# Side-chain changes in a minibinder against a bacterial branching enzyme

## The starting design and its binding site

The starting design is a helical minibinder of 66 residues that lays its second and third helices against a bacterial 1,4-alpha-glucan branching enzyme, possibly represented here by a single domain. All structures and changes in binding described here are computed, and none comes from a measurement.

Target sequence: MASESHTTTDHDEIRRWVEEHDGKPASVRGTEESGAAGVLRIDFPGGAGEDRLEHISWEDWFAKFDEEELAFLYQQQKADGSDSTFFKLVSR

Starting binder sequence: SLMEKFERIVRRIGEIVEEKGLSPVSAAYVLQSRQGKEEELTEEENREFQMLLDLAVLYLLRKKRQ

Predicted starting complex, target first:
Amino acid sequence: MASESHTTTDHDEIRRWVEEHDGKPASVRGTEESGAAGVLRIDFPGGAGEDRLEHISWEDWFAKFDEEELAFLYQQQKADGSDSTFFKLVSR
Amino acid sequence: SLMEKFERIVRRIGEIVEEKGLSPVSAAYVLQSRQGKEEELTEEENREFQMLLDLAVLYLLRKKRQ
């Protein structure tokens, strides 16, 4: 039985996976609160999104991620072996 | 319908806001985590859910800010 999903809170692991897939840290424009990032997203190429997303620094992204006590669930590959940009933010 | 799904998400976020004293943003993360436990979504369903979640958060933030 193959495991296709990983869950991590390690910032370097997350950044590495995201950047390997040409993603950029982002948040939903208009959801910021008190100087903190709002609803966190990653902007992957070909995604619907730049109109709704604001690119932010990894520092701001991870600060919010830690503040909300989130974990990053991602796939290494789809079941058919193709590359995947699927991820979820889940509570720790 | 899409409108019914949106209204349900708004209601669920609002309930978490009241129950836990969280902002709409923080409550959305709680809802997102609970959703994963309740039902596994396809990639397309997940994209729809995330879009509606974002809209619901924006809606609730605008109501709060007046």

On binder helix 2, V25 rests against target loop residues E33, G38 and V39, while S26 and Y29 reach E68 on a target helix. Binder Q32 and S33 hydrogen-bond to the backbone of a target strand at L89 and S91. On helix 3, D54 forms salt bridges with target R41 and R52, and V57, L58 and L61 gather around the target loop at T31.

## Helix 2 and the periphery

In trial 1, Y29F is predicted to strengthen binding to the target. The tyrosine on helix 2 hydrogen-bonds to the backbone of target G38 and L40 and lies against E68 and L70. Phenylalanine gives up those bonds, keeps the packing and adds close contact with target V39 and L40. This largely nonpolar site seems to suit a bare ring, perhaps because the hydroxyl's bonds do not repay the cost of removing it from water. The mutation is carried forward, and this variant becomes the current lead.

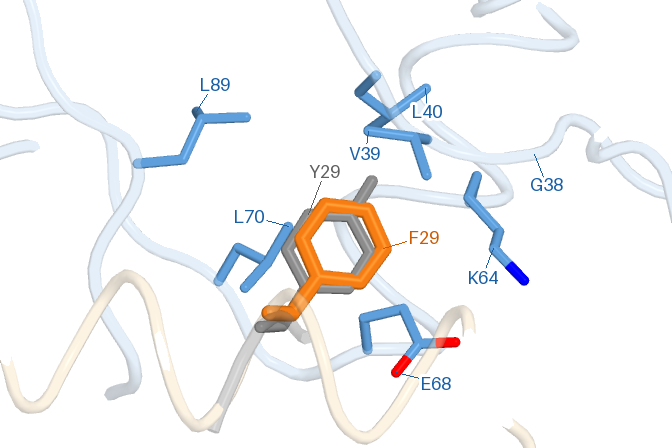
Y29F among target G38, V39, L40, E68 and L70, with the old side chain in gray, the new one in orange and target residues in blue. Throughout, dashed lines are the polar contacts of just the one model drawn; the text goes by what most predictions agree on, which may be fewer bonds.

With R65V in trial 2, the modelled complex seems more loosely bound. The arginine, near the end of helix 3, only grazes target G30 and E32 in the current lead, and valine makes no lasting contact. Such light contacts explain little, although the loss of a positive charge near an acidic target loop may matter. R65 stays.

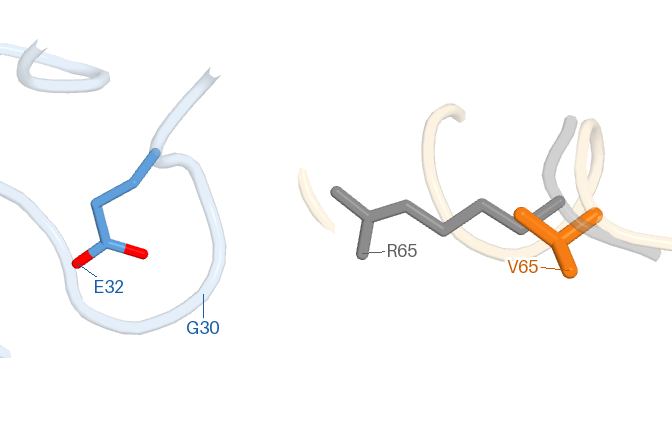
R65V beside target G30 and E32.

Under E39Y in trial 3, predicted affinity for the target holds steady. The glutamate sits in a binder loop and makes marginal contact with target K88, whereas tyrosine finds no consistent partner. The position appears too far from the target for an aromatic ring to add useful packing, and the mutation is not kept.

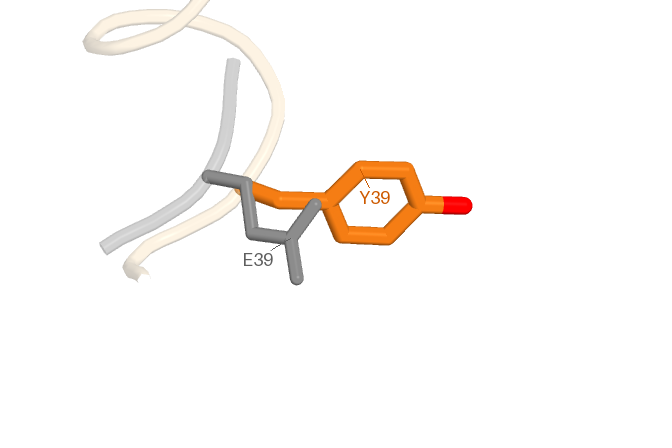
E39Y on the binder, with no target residue close enough to be drawn.

In trial 4, the binder bearing Q32E and G36A is predicted to outperform the current lead. At position 32 on helix 2, a hydrogen bond to the backbone of target L89 gives way to a salt bridge with target R41. One turn along, alanine packs against target K88, which glycine scarcely reaches. Charge pairing, added packing and alanine's greater preference for helices could each contribute, and this trial does not separate them. Both mutations enter the current lead.

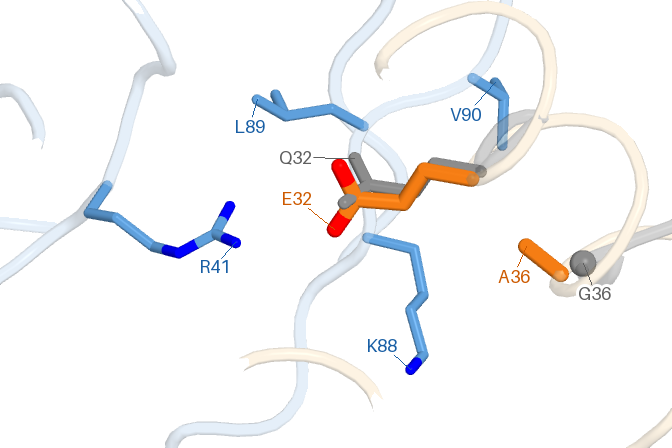
Q32E and G36A with target R41, K88, L89 and V90.

In trial 5, S23K leaves computed binding to the target unchanged. The serine, in the loop before helix 2, hydrogen-bonds to target E33. Lysine only brushes that residue, and binder V25 loses its packing against target T31 and E33. No salt bridge forms, though a looser attraction between the opposite charges may offset the lost contacts. The current lead retains S23.

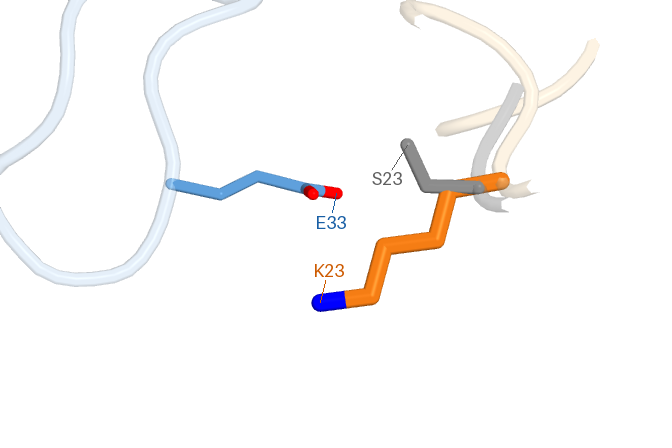
S23K next to target E33.

## Around target L40 and R41

With L53V in trial 6, the predicted complex seems more tightly bound. Leucine and valine at this helix 3 position both make only glancing contact with target R41, so the contacts do not explain the gain. L53V joins Y29F, Q32E and G36A in the current lead.

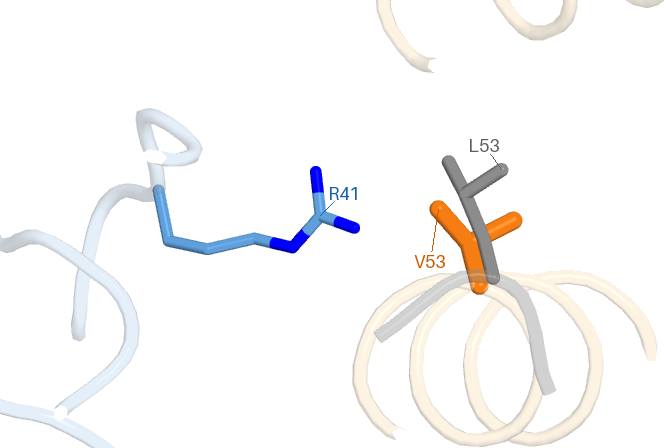
L53V near target R41.

Under F29Y in trial 7, predicted affinity goes down. Restoring the hydroxyl restores the hydrogen bonds to the backbone of target G38 and L40, but the ring no longer packs against V39 and L40. New contacts do not compensate, including those of the tyrosine with target L89, binder S33 with target S91, and binder E43 with target K78 and T85. As in trial 1, the predictions prefer nonpolar packing to hydrogen bonding at this site, and F29 stays.

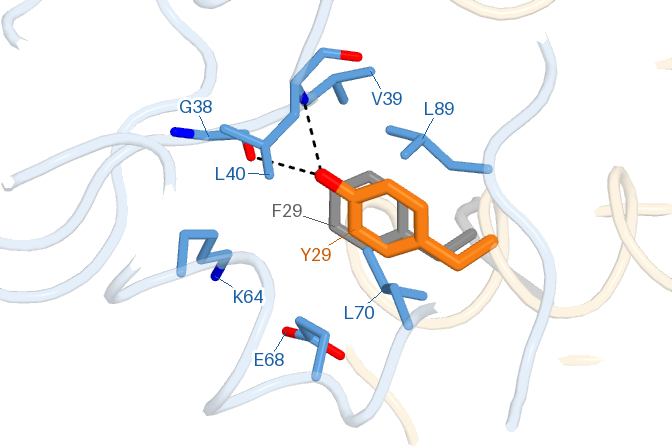
F29Y among target G38, V39, L40, E68, L70 and L89.

In trial 8, E32K is expected to weaken binding. The salt bridge with target R41 disappears, and lysine merely skims target V39, L40, R41 and L89. Binder Q50 also loses its packing against R41, and binder N46 its hydrogen bond to target K88. A positive side chain is probably a poor neighbour for the arginine, which supports a role for the acid without establishing its share of the gain in trial 4. E32 is retained.

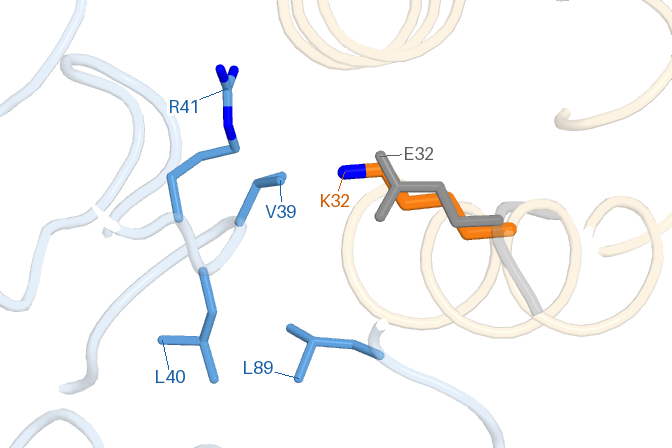
E32K with target V39, L40, R41 and L89.

## The central faces of helices 2 and 3

In trial 9, the binder bearing D54G and L61P falls far below the current lead in predicted binding. D54 packs against target V28 and pairs with R41 and R52, while glycine keeps only faint contact with V28 and R41. Proline at position 61 loses the leucine's contact with target T31. Elsewhere, binder A36 and N46 lose their contacts with target K88, although binder S33 and E43 gain others. Both replacements tend to destabilize helices, so the loss may reflect a less stable helix 3 as well as missing interactions. Neither mutation is tested alone, and neither is kept.

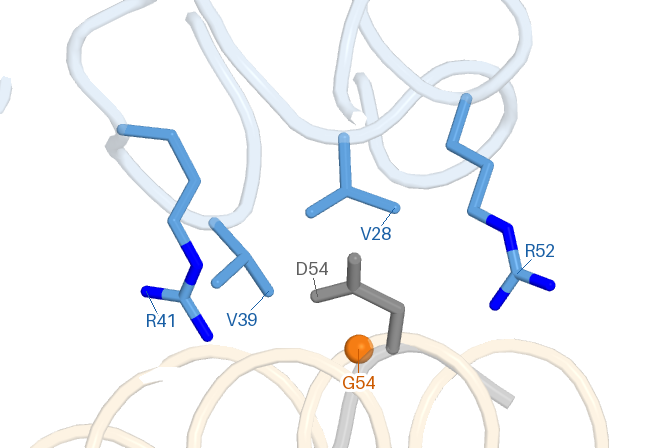
D54G with target V28, V39, R41 and R52.

With F29D in trial 10, the modelled complex seems far more loosely bound. Of the ring's packing against target V39, L40, E68 and L70, aspartate preserves only that with L70, and it places a negative charge close to E68. The likely cost is a poorly filled nonpolar site compounded by charge repulsion. The current lead is unchanged.

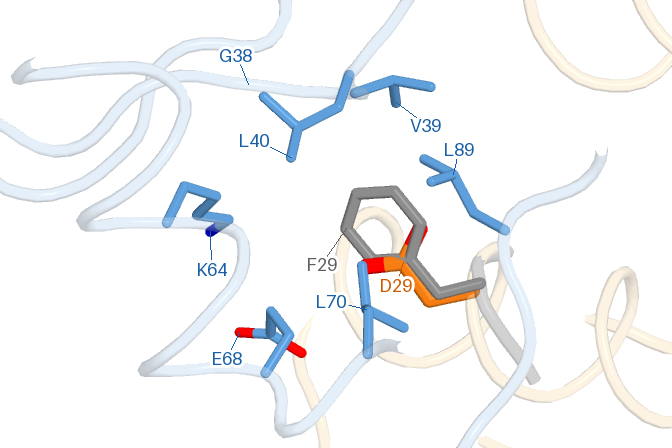
F29D among target V39, L40, K64, E68 and L70.

Under F29Y and V57N in trial 11, computed affinity drops sharply. Tyrosine again trades packing against target V39 and L40 for backbone hydrogen bonding, here to L40. On helix 3, asparagine keeps the valine's contact with target V39 but loses T31. Binder V25 also loses target G38, while binder E43 and N46 gain contacts elsewhere. Because F29Y alone costs less in trial 7, V57N probably adds to the loss, plausibly by putting a polar amide into a nonpolar contact. The pair is set aside.

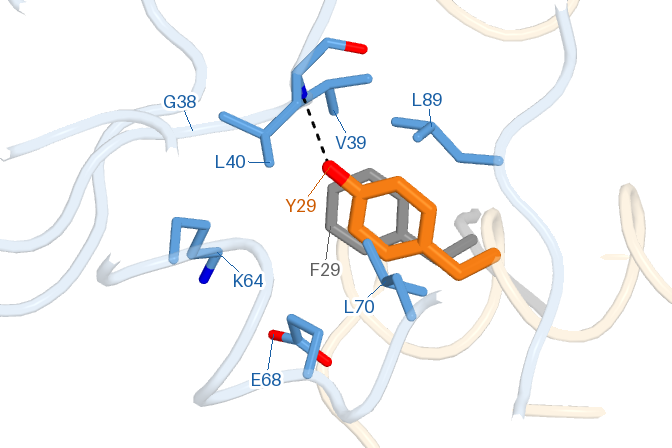
F29Y beside target V39, L40, E68, L70 and L89.

In trial 12, the binder bearing V57L and R65E is predicted to underperform the current lead by a wide margin. Leucine touches target V39 but, like asparagine, loses T31. Glutamate at position 65 gives up the arginine's slight contact with target G30, and a new salt bridge between binder E43 and target K78 does not make up the difference. Valine's compact, branched shape may fit better than leucine, and the acidic target loop may repel glutamate, but these effects cannot be separated here. V57 and R65 both stay.

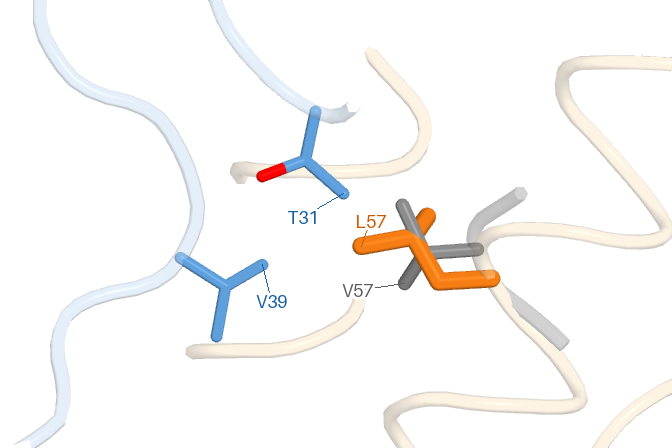
V57L with target T31 and V39.

## Along helix 2 and the rim of the interface

In trial 13, Q35K and R47M together leave predicted binding about the same. Q35 on helix 2 has only a fleeting contact with target K88, and lysine has no stable partner. On helix 3, methionine lies against target A48 just as arginine does, which suggests that this contact needs the side chain's carbon atoms more than its charge. Neither mutation is carried forward.

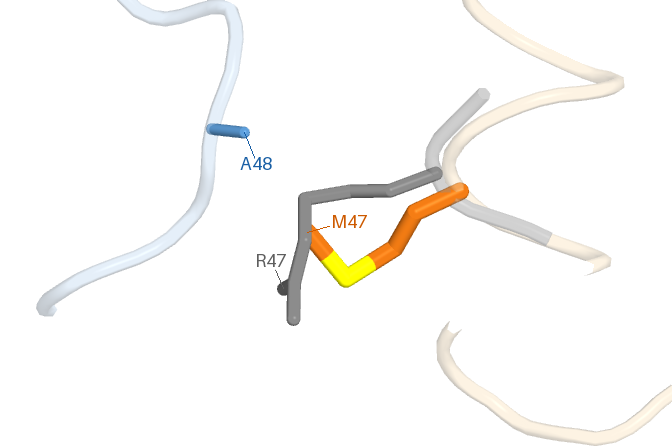
R47M beside target A48.

With V25Q and Q35W in trial 14, the computed complex seems much more loosely bound. V25 fits against target T31, G38 and V39. Glutamine hydrogen-bonds to the T31 backbone and contacts T31, E33 and V39, but loses G38. Tryptophan at position 35 drops the light contact with target K88 and gains nothing steady. The tolerance of position 35 in trial 13 points toward the polar replacement of V25 as the larger cost, although a bulky tryptophan could carry its own penalty. The current lead stands.

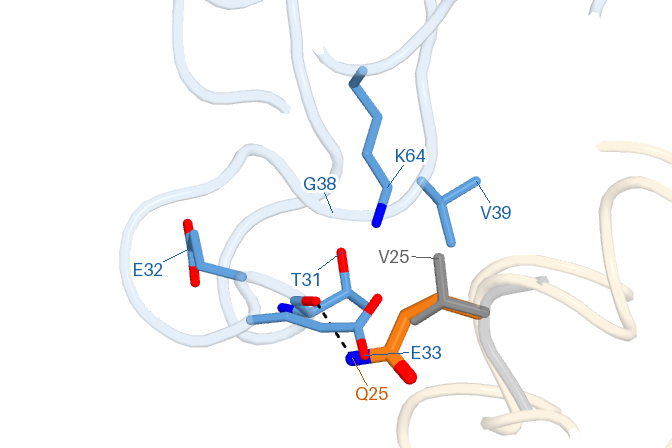
V25Q among target T31, E33, G38 and V39.

Under F29Q in trial 15, affinity is predicted to fall. Glutamine makes only tenuous contact with target V39, L40, L70 and L89, and a hydrogen bond gained between binder S33 and target S91 does not replace the ring's packing. The loss is smaller than with aspartate, consistent with a neutral side chain escaping repulsion from target E68. F29 is kept.

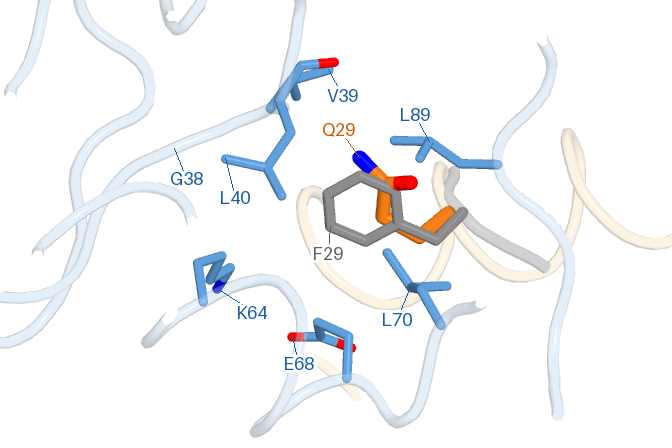
F29Q among target V39, L40, E68, L70 and L89.

In trial 16, the binder bearing A36K is predicted to perform like the current lead. Lysine loses the alanine's packing against target K88, and binder N46 loses its hydrogen bond to the same residue. In exchange, binder S33 hydrogen-bonds to target S91 and the backbone of binder Q35 to K88. These changes may balance, suggesting that the alanine's contact is dispensable. The mutation is not adopted.

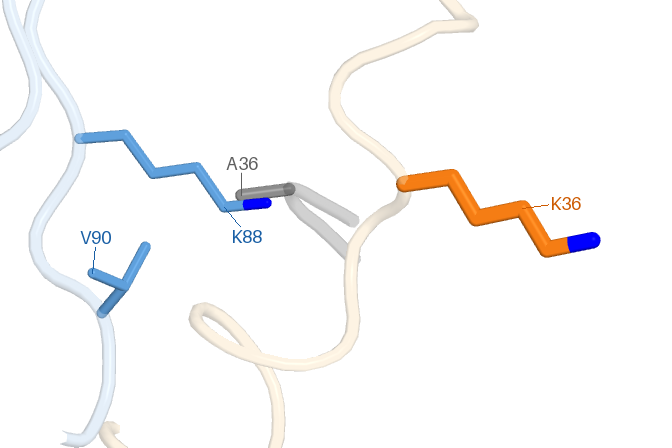
A36K with target K88 and V90.

## The interface as a whole

The best design in the series is the variant from trial 6, carrying Y29F, Q32E, G36A and L53V. Its predicted binding is far better than that of the starting design, and its interface is modelled with confidence.

Final binder sequence: SLMEKFERIVRRIGEIVEEKGLSPVSAAFVLESRQAKEEELTEEENREFQMLVDLAVLYLLRKKRQ

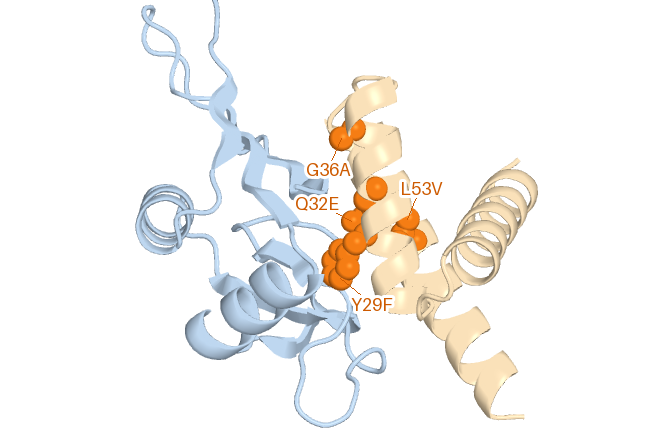
The whole final complex, with the target in pale blue, the binder in pale orange and the side chains that differ from the start as orange spheres.

The predictions most clearly favor phenylalanine at binder position 29, against target V39, L40, E68 and L70. They also favor acids facing the target's arginines, with binder E32 paired to R41 and binder D54 to R41 and R52. Compact valines at binder positions 25 and 57 and leucine at 61 appear to suit the target loop around T31, although the evidence for these residues and for D54 comes from paired mutations. Valine at 53 and arginine at 65 are preferred despite little direct contact, while binder positions 23, 35, 36, 39 and 47 each tolerate at least one substitution.

The predictions disfavor a hydroxyl, amide or acid at position 29, a positive charge beside target R41 and, less certainly, polar side chains at 25 and 57 or helix-breaking residues in helix 3. Overall, they favor close nonpolar packing and complementary charges over extra hydrogen bonds gained at the expense of that packing.